# Side-chain requirements of a nanobody interface with MsrB

The starting design was a 118-residue nanobody modelled against the peptide methionine sulfoxide reductase MsrB, where it sat across a surface composed mostly of loops. All structures and binding outcomes described here were computed rather than measured. Residues are numbered sequentially along each chain, not by an antibody scheme.

Target sequence: MDKLEKSLDVWRELLSDERFRICRLGGTERAFSGEYYATSVPGVYHCACCDAPLFDSDAKYDAGCGWPSYFQPVAASALTSRDDYSHGMHRIEVLCARCDAHLGHVFPDGPPPTGLRYCINSASLRLKPRDEG

Starting nanobody: QVQLQESGGGLVQPGGSLRLSCIASGRTSSILDMGWFRQVPGKERTFVSGIHWPFGETYYVNSVKGRFTISRDRAKNTVYLQMNSLKPEDTAVYYCAAVDMNTRKEYWGQGTQVTVSS

Predicted structure:
């Protein structure tokens, strides 16, 4: 795994204000407002910070939540996770394994085959549409 | 669980105004964002406007900016949508929505009809 490290000052110069706030500072995009909330375009979602592939559209589903949701990443090695005790509850934060961008959270209430729901900020992603032919 | 009830819809002439209300009840302490969607028959529901519940940041789709204003009264657990300069294309069923900060799950009201016609 090629770990990518940059200072916060470098990330601030490379990212829009919103992507910086979410990906580097751990913010949350406003519900319903994200580019990929209702997107059905086939393709691969890459990390908005480092361009690593994170999720395939084949794993995207309508979870009834205000952000894009997936039942698995492209590979187990694409993400890391850590405990998040903010707001007085225990959640599991998910991060880009390559650059530690904050992506969102994972919940154990997802559909088969994994039973997992990855609830991800659109601002942490960049969709690369699949070329069908 | 959170329950949402809209009111304030009706028939209005082009250029007119309406104010929609949405009262939240139940487990409202964990609401993160609230907002309004609208749906024309035969089409998908589309986002109109939202408000970050704790601090009041508002956000809108471009087609309603300058005409619609979302606001909240936290003491009454109520979100409002002031709709000015209404156009026939604003005709739709308007739905109130809320998102829980912990689970990020959506809650929806039953909708209120807005009709703009001469």
């Amino acid at each position: 795994m090629d770990k990518l490290e940059k200072s916060l000052d470098v990330w601030r110069e490379l990212l829009s204000d919103e992507r910086f706030r979410i990906c580097r500072l751990g913010g949350t995009e406003r519900a319903f407002s994200g580019e990929y909330y209702a997107t059905s375009v086939p393709g691969v979602y890459h990390c908005a910070c480092c361009d690593a592939p994170l999720f395939d559209s084949d794993a995207k589903y309508d979870a009834g939540c205000g952000w894009p949701s997936y039942f698995q990443p492209v590979a187990a090695s694409a993400l890391t996770s850590r405990d998040d005790y903010s707001h007085g509850m225990h959640r599991i934060e998910v991060l880009c394994a390559r650059c530690d961008a904050h992506l969102g959270h994972v919940f154990p209430d997802g559909p088969p085959p994994t039973g997992l729901r990855y609830c991800i900020n659109s601002a942490s992603l960049r969709l690369k549409p699949r070329d069908e032919g | 669980q959170v329950q949402l009830q809209e009111s304030g819809g009706g028939l209005v002439q082009p250029g007119g105004s309406l104010r929609l209300s949405c009262i939240a009840s139940g487990r409202t302490s964990s609401i993160l964002d609230m907002g309004w969607f609208r749906q024309v028959p035969g089409k998908e529901r589309t986002f109109v406007s939202g408000i970050h519940w704790p601090f009041g940041e508002t956000y809108y789709v471009n087609s309603v900016k300058g005409r619609f204003t979302i606001s909240r009264d936290r003491a009454k657990n109520t979100v409002y949508l002031q709709m000015n300069s209404l156009k026939p294309e604003d005709t739709a069923v308007y739905y109130c929505a809320a998102v829980d900060m912990n689970t990020r799950k959506e809650y929806w009201g039953q909708g209120t009809q807005v009709t703009v016609s001469s």

The binder's Phe37 and Phe47 in the framework, and Ala97, Val99 and Glu106 in CDR3, gathered around target Phe32. Binder Asp33, His52 and Tyr59 met target Arg30, while CDR3 ran alongside the target loop from Ala63 to Trp67. Each design was made from, and compared with, the best one so far, termed the template.

## 1. Asp33 to Tyr, Tyr59 to Glu and Arg104 to Ser

These three mutations were predicted to render the binder far less potent than the template. Asp33 in CDR1 had formed a salt bridge with target Arg30, and both it and Tyr59 in CDR2 had hydrogen-bonded to the backbone of target Ala31. Arg104 in CDR3 had rested against target Trp67 and Cys119. The variant could not be placed reliably, so its contacts were unknown. Removing the charge partner of Arg30 was one plausible cause, but no mutation was isolated.

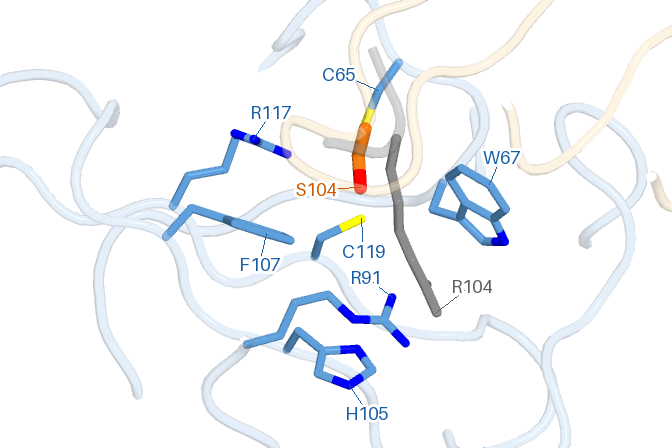
Arg104 to Ser near target Trp67, Arg91 and Cys119, with the old side chain in gray, the new one in orange and target residues in blue. Each close-up shows one of several predicted models, with close polar atoms joined by dashes; the text follows the consensus of the predictions, so the two can differ.

## 2. Leu32 to Ala and Asn102 to Phe

For this pair, the computed verdict was no appreciable difference. Shortening Leu32 in CDR1 removed its contact with target Trp67, while Phe102 in CDR3 kept the contact with target Met89 and added target His87. Either the changes offset one another or neither mattered much. The template was retained.

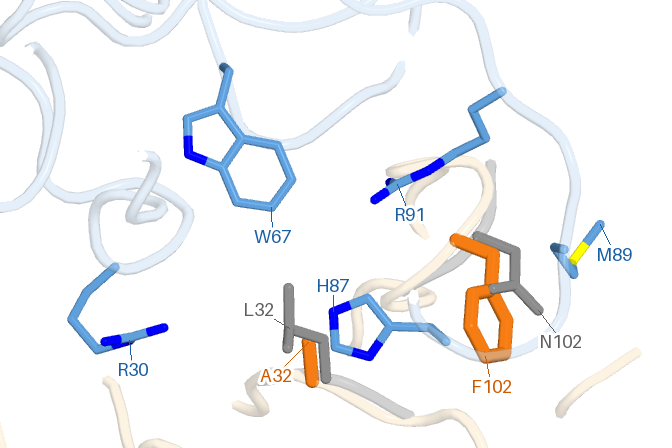
Leu32 to Ala and Asn102 to Phe, with target Trp67, His87 and Met89.

## 3. Glu106 to Leu

Glu106 to Leu probably impaired binding severely, according to the prediction. The glutamate had lain against target Phe32, Tyr37 and the Gly64 to Gly66 stretch, hydrogen-bonding to Tyr37 and pairing backbones with Gly64. No dependable complex emerged with leucine. Its branched, nonpolar side chain could not make the bond to Tyr37 and may have fitted the space poorly.

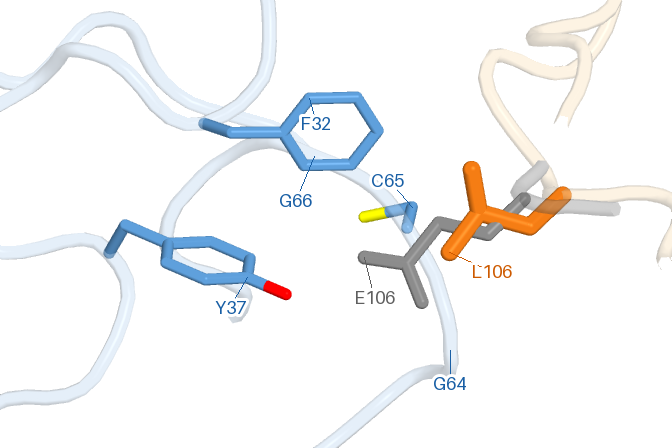
Glu106 to Leu beside target Phe32, Tyr37 and Gly64 to Gly66.

## 4. His52 to Pro and Lys105 to Arg

The variant carrying these mutations was expected to bind far worse. His52 in CDR2 had touched target Arg30, and Lys105 in CDR3 had hydrogen-bonded to the backbone of target Ala63 while lying against target Arg117. The new binding mode was uncertain. Proline restricts the backbone and may have distorted CDR2, although this design could not separate the two effects.

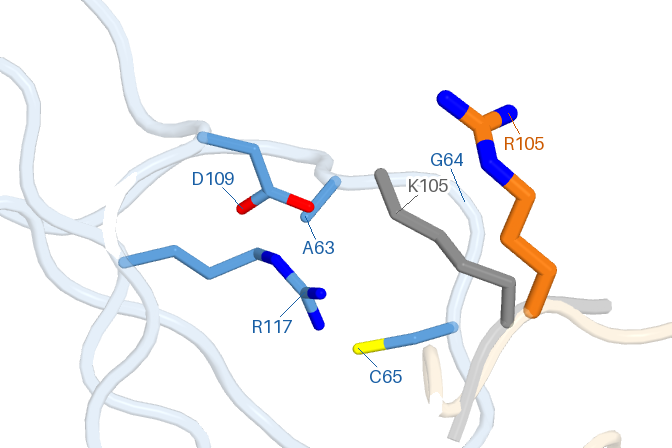
Lys105 to Arg near target Ala63, Asp109 and Arg117.

## 5. Asp33 to Glu, Ala97 to Pro and Arg104 to Tyr

In the model, these mutations appeared to leave the binder much worse at binding, and its position was unresolved. Glu33 retained the charge that had paired with target Arg30, but on a longer side chain. Proline replaced an alanine touching target Phe32 at the base of CDR3, and tyrosine put a rigid ring where arginine had met target Trp67. Any of these could have disturbed the fit.

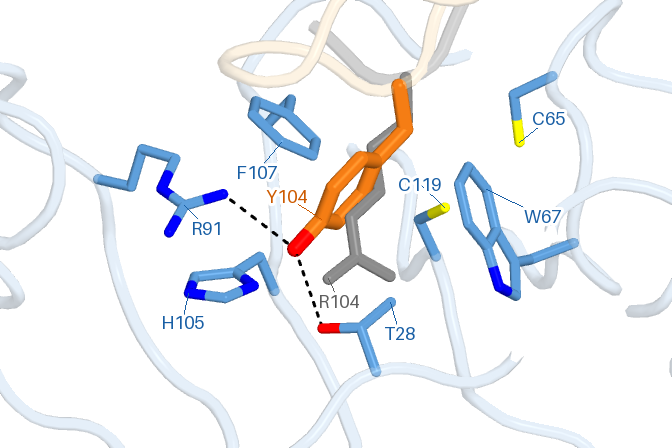
Arg104 to Tyr among target Trp67, Arg91, Phe107 and Cys119.

## 6. Tyr59 to Trp, Met101 to Gln and Lys105 to Gln

This combination was predicted to make the binder much less potent. Tryptophan lacked the hydroxyl of Tyr59, which had lain against target Arg30 and Ser33 and bonded to the Ala31 backbone. Glutamine removed the charge from Lys105, the partner of the target Ala63 backbone, whereas Met101 in CDR3 had only grazed target Arg91. Without a trustworthy complex, the loss could not be apportioned.

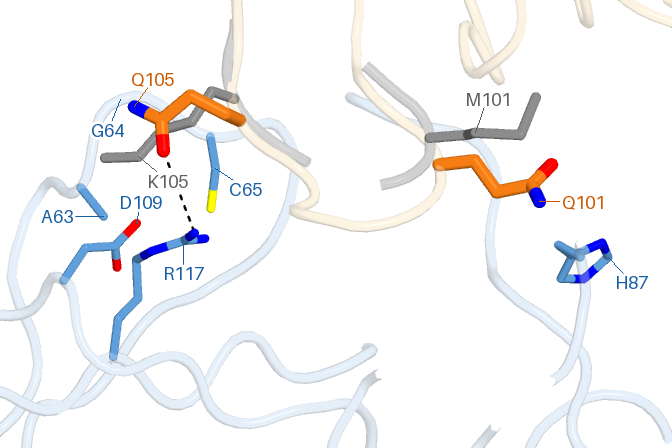
Met101 to Gln and Lys105 to Gln, with target Ala63, His87 and Arg117.

## 7. Leu32 to Gly

The prediction for Leu32 to Gly was better binding. Glycine gave up the contact with target Trp67 and formed no lasting replacement, while binder Arg104 gained a contact with target Phe107. These changes did not fully explain the result, though added flexibility in CDR1 may have let the neighbouring loop settle. Together with design 2, this suggested that the leucine was dispensable. The variant became the template.

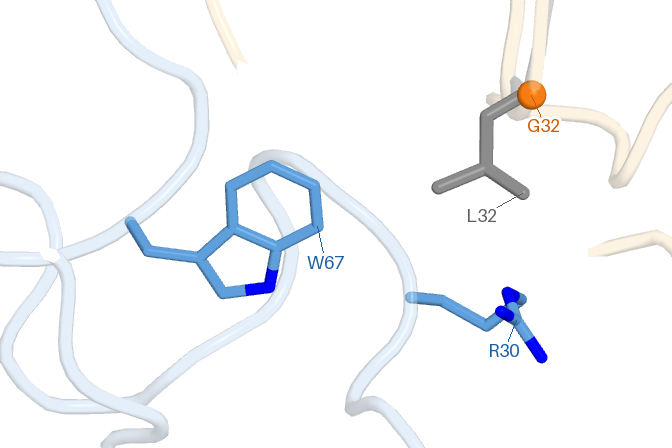
Leu32 to Gly near target Arg30 and Trp67.

## 8. Arg104 to Gly and Lys105 to Arg

Together, these mutations probably weakened predicted binding greatly. Gly104 paired backbones with target Gly66 but lost the arginine's contacts with target Trp67, Phe107 and Cys119. Arg105 lost the bond to target Ala63 and only brushed Gly64 and Cys65.

Elsewhere, binder Trp53 reached target His87 and Met89, and binder His52 bonded to the target Thr28 backbone. However, the salt bridge from binder Asp33 to target Arg30 disappeared, as did the contacts of binder Glu57 with Arg30 and binder Phe37 with target Tyr37. The pattern suggested that the whole nanobody had shifted.

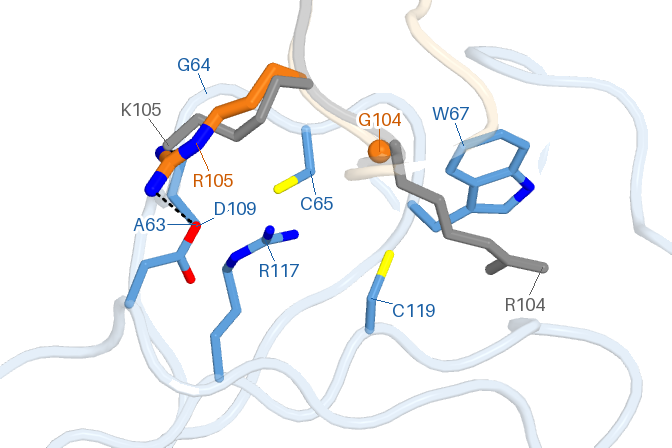
Arg104 to Gly and Lys105 to Arg, with target Ala63, Trp67, Arg117 and Cys119.

## 9. Arg104 to Leu and Lys105 to Gln

This variant was also expected to bind far worse, and it yielded no credible placement. Two adjacent positive charges were removed from side chains that had reached target Trp67, Phe107 and the Ala63 backbone. Both had lain near target arginines, so any relief of repulsion was apparently insufficient. Gln105 had also featured in design 6, but was never tested alone.

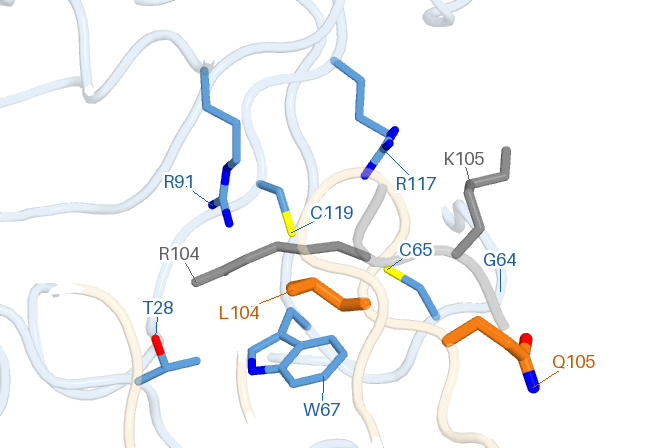
Arg104 to Leu and Lys105 to Gln, with target Trp67, Arg91 and Arg117.

## 10. Lys105 to Arg

In the model, Lys105 to Arg alone left binding about the same. Arginine lost the bond to target Ala63 and made only glancing contact with target Gly64, Cys65, Asp109 and Arg117. A new backbone hydrogen bond from binder Arg104 to target Arg117 may have compensated. The large losses in designs 4 and 8 therefore probably depended on the accompanying mutations. The template kept its lysine.

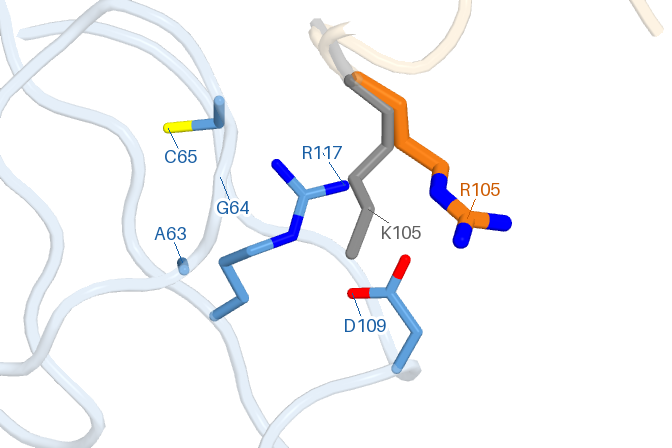
Lys105 to Arg beside target Ala63, Gly64, Asp109 and Arg117.

## 11. Met34 to Val and Arg104 to Lys

These mutations were predicted to render the binder far more potent. Val34 in CDR1 lightly touched target Phe32, whereas methionine had made no consistent contact. Lys104 stayed against target Trp67, Phe107 and Cys119, and exchanged a hydrogen bond to the Cys119 backbone for one to target His105 and one from its own backbone to target Arg117. Binder Val99 lost touch with target Ala31.

The slimmer lysine may have fitted better, or valine may have adjusted the support beneath the loops. Neither could be credited alone, and both entered the template.

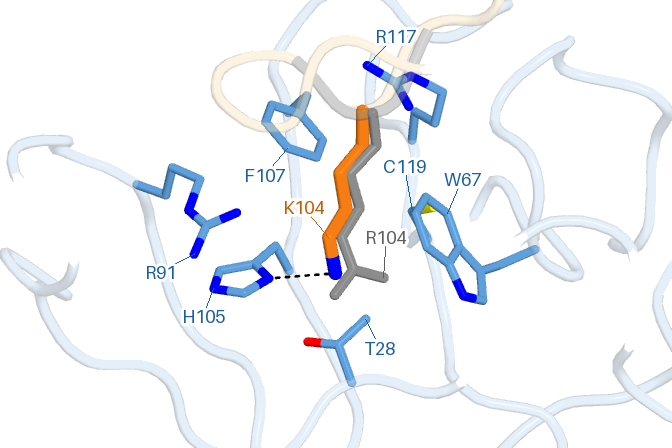
Arg104 to Lys among target Trp67, His105, Phe107 and Cys119.

## 12. Phe55 to Leu, Lys104 to Arg and Lys105 to Arg

Here the computed verdict was worse binding. Position 55 in CDR2 had no persistent target contact with either residue. Arg104 lost the hydrogen bond to target His105, and binder Met101 parted from target Met89. Arg105 retained the bond to target Ala63 and added a salt bridge with target Asp109, but that extra charge pair did not secure a net gain.

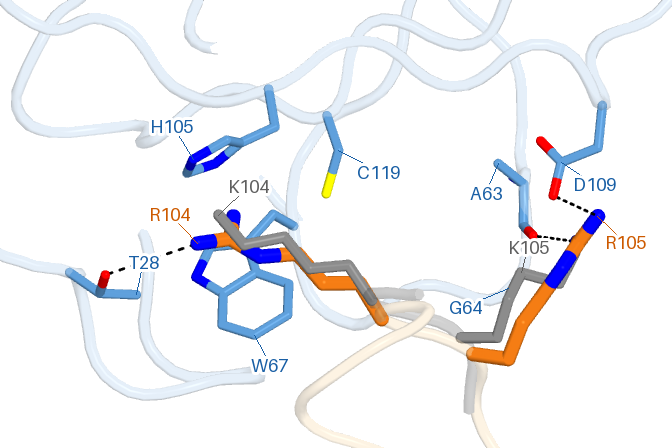
Lys104 to Arg and Lys105 to Arg, with target Ala63, Trp67, His105 and Asp109.

## 13. Lys104 to Gly

Lys104 to Gly probably made no difference to predicted binding. All of the lysine's contacts gave way to a backbone hydrogen bond with target Gly66. Binder Glu106 lost its interactions with Gly66, and binder Val99 regained target Ala31.

A side chain at position 104 thus seemed unnecessary in this background, perhaps because losing its contacts was balanced by removing a positive charge near target Arg91. Unlike design 8, this variant carried Val34 and Lys105. The template was unchanged.

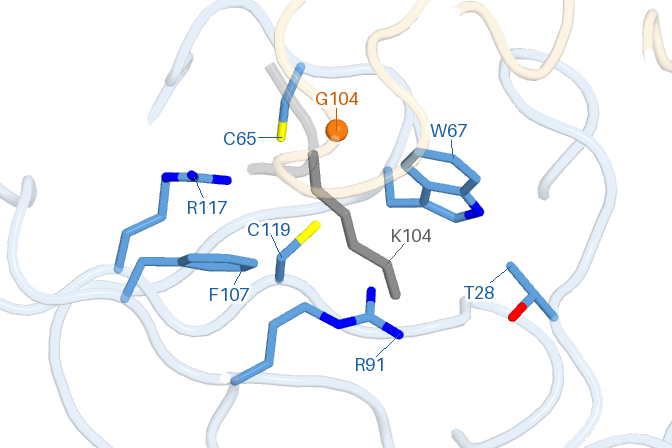
Lys104 to Gly near target Trp67, Arg91, Phe107 and Cys119.

## 14. Ser30 to Ile, Met101 to Glu and Lys104 to Gly

This variant was expected to bind better. Position 30 in CDR1 made no stable target contact before or after. Glu101 gave up the methionine's contacts with target Trp67 and Met89 and only skimmed His87 and Arg91, while Gly104 again displaced Glu106 as the partner of target Gly66. Binder Asn102 gained a backbone hydrogen bond to target Arg91, Thr103 met target Phe107, and Val99 recovered target Ala31.

Because Gly104 alone had been neutral, the gain presumably required Ile30, Glu101 or both. A more negative CDR3 may have suited the nearby target arginines, although Glu101 formed no salt bridge. All three mutations were carried forward.

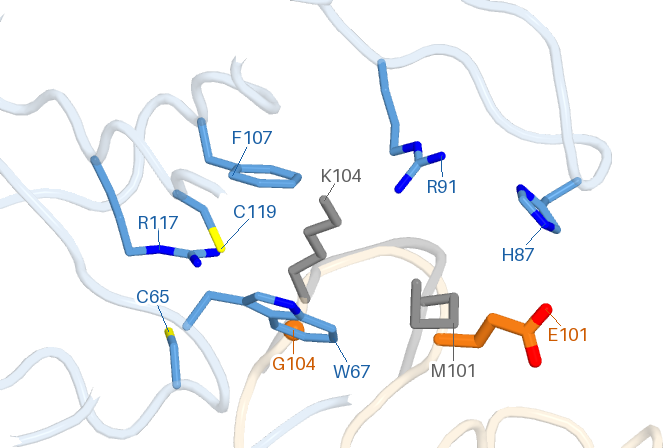
Met101 to Glu and Lys104 to Gly, with target Trp67, His87, Arg91 and Phe107.

## 15. Glu106 to Met

In the model, Glu106 to Met left the binder worse at binding. Methionine preserved the backbone pairing with target Gly64 and lay against Phe32 and Gly64 to Gly66, but lost the hydrogen bond to target Tyr37. Binder Ala97, Val99 and Thr103 also lost contact with target Phe32, Ala31 and Phe107, respectively. As with leucine in design 3, a nonpolar replacement fell short, suggesting that the carboxylate helped to position CDR3.

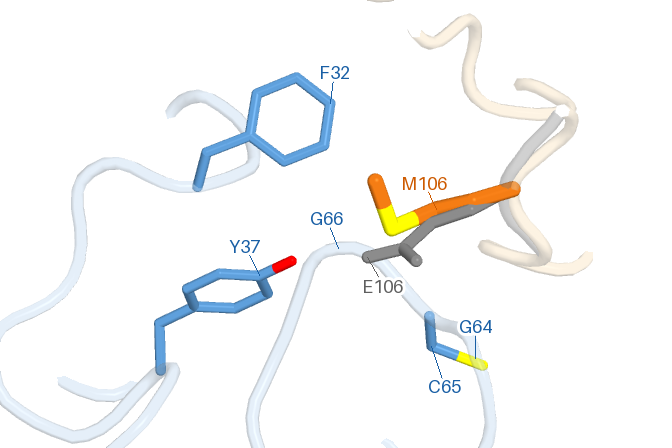
Glu106 to Met beside target Phe32, Tyr37 and Gly64 to Gly66.

## 16. Gly35 to Pro, Val99 to Thr and Glu101 to Leu

These mutations were predicted to render the binder far less potent, and no reliable complex was obtained. Gly35, at the end of CDR1, had lain at the fringe of target Phe32, where proline may have strained the backbone. Threonine introduced a hydroxyl where Val99 had met target Ala31, Phe32 and Trp67, and leucine removed the negative charge near target Arg91. Their contributions could not be separated.

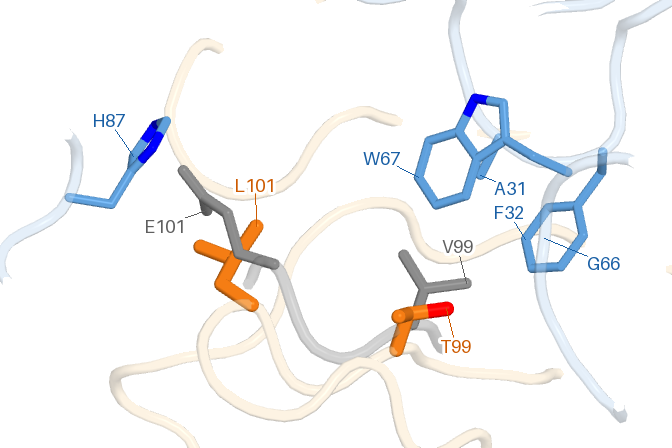
Val99 to Thr and Glu101 to Leu, laid onto the template's pose, with target Ala31, Phe32, Trp67 and His87.

## The final design and the preferences of the target

Design 14 was the best overall, with a confidently modelled interface and far better predicted binding than the starting nanobody. Its net mutations were Ser30 to Ile, Leu32 to Gly, Met34 to Val, Met101 to Glu and Arg104 to Gly.

Final sequence: QVQLQESGGGLVQPGGSLRLSCIASGRTSIIGDVGWFRQVPGKERTFVSGIHWPFGETYYVNSVKGRFTISRDRAKNTVYLQMNSLKPEDTAVYYCAAVDENTGKEYWGQGTQVTVSS

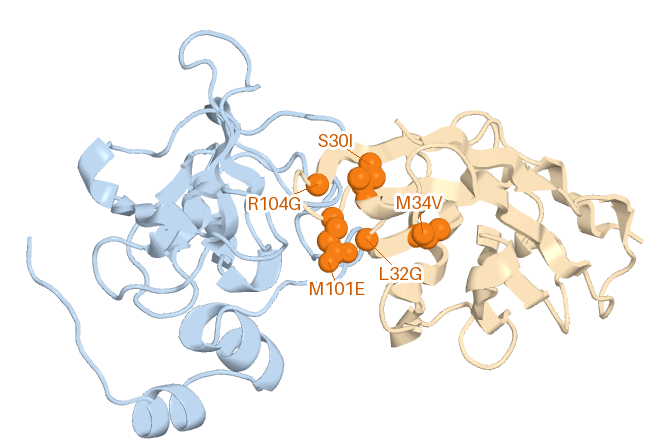
The final complex, with MsrB in pale blue, the nanobody in pale orange and side chains that differ from the start as orange spheres.

The predictions favored a nonpolar enclosure for target Phe32, built from binder Phe37, Phe47, Ala97 and Val99. Target Arg30 was held by acidic Asp33 and Glu57, flanked by His52 and Tyr59. These assignments rested mainly on modelled contacts, since none of those positions was mutated alone.

The clearest preference was for glutamate at binder position 106, hydrogen-bonded to target Tyr37. Position 105 suited lysine, with arginine neutral at best. Binder residues 102 to 104 bonded through their backbones to target Arg91, Arg117 and Gly66, and position 104 accepted lysine or glycine when Val34 and Lys105 were present. Glycine was favored over leucine at position 32, whereas Ile30, Val34 and Glu101 were supported only in combination.

The predictions argued against nonpolar replacements for Glu106 and, less conclusively, against proline at positions 35, 52 or 97, glutamine at 105, and changes to Asp33 or Tyr59. Overall, they favored preserving the contacts around target Arg30, Phe32 and Tyr37 and a close CDR3 backbone fit over adding bulk.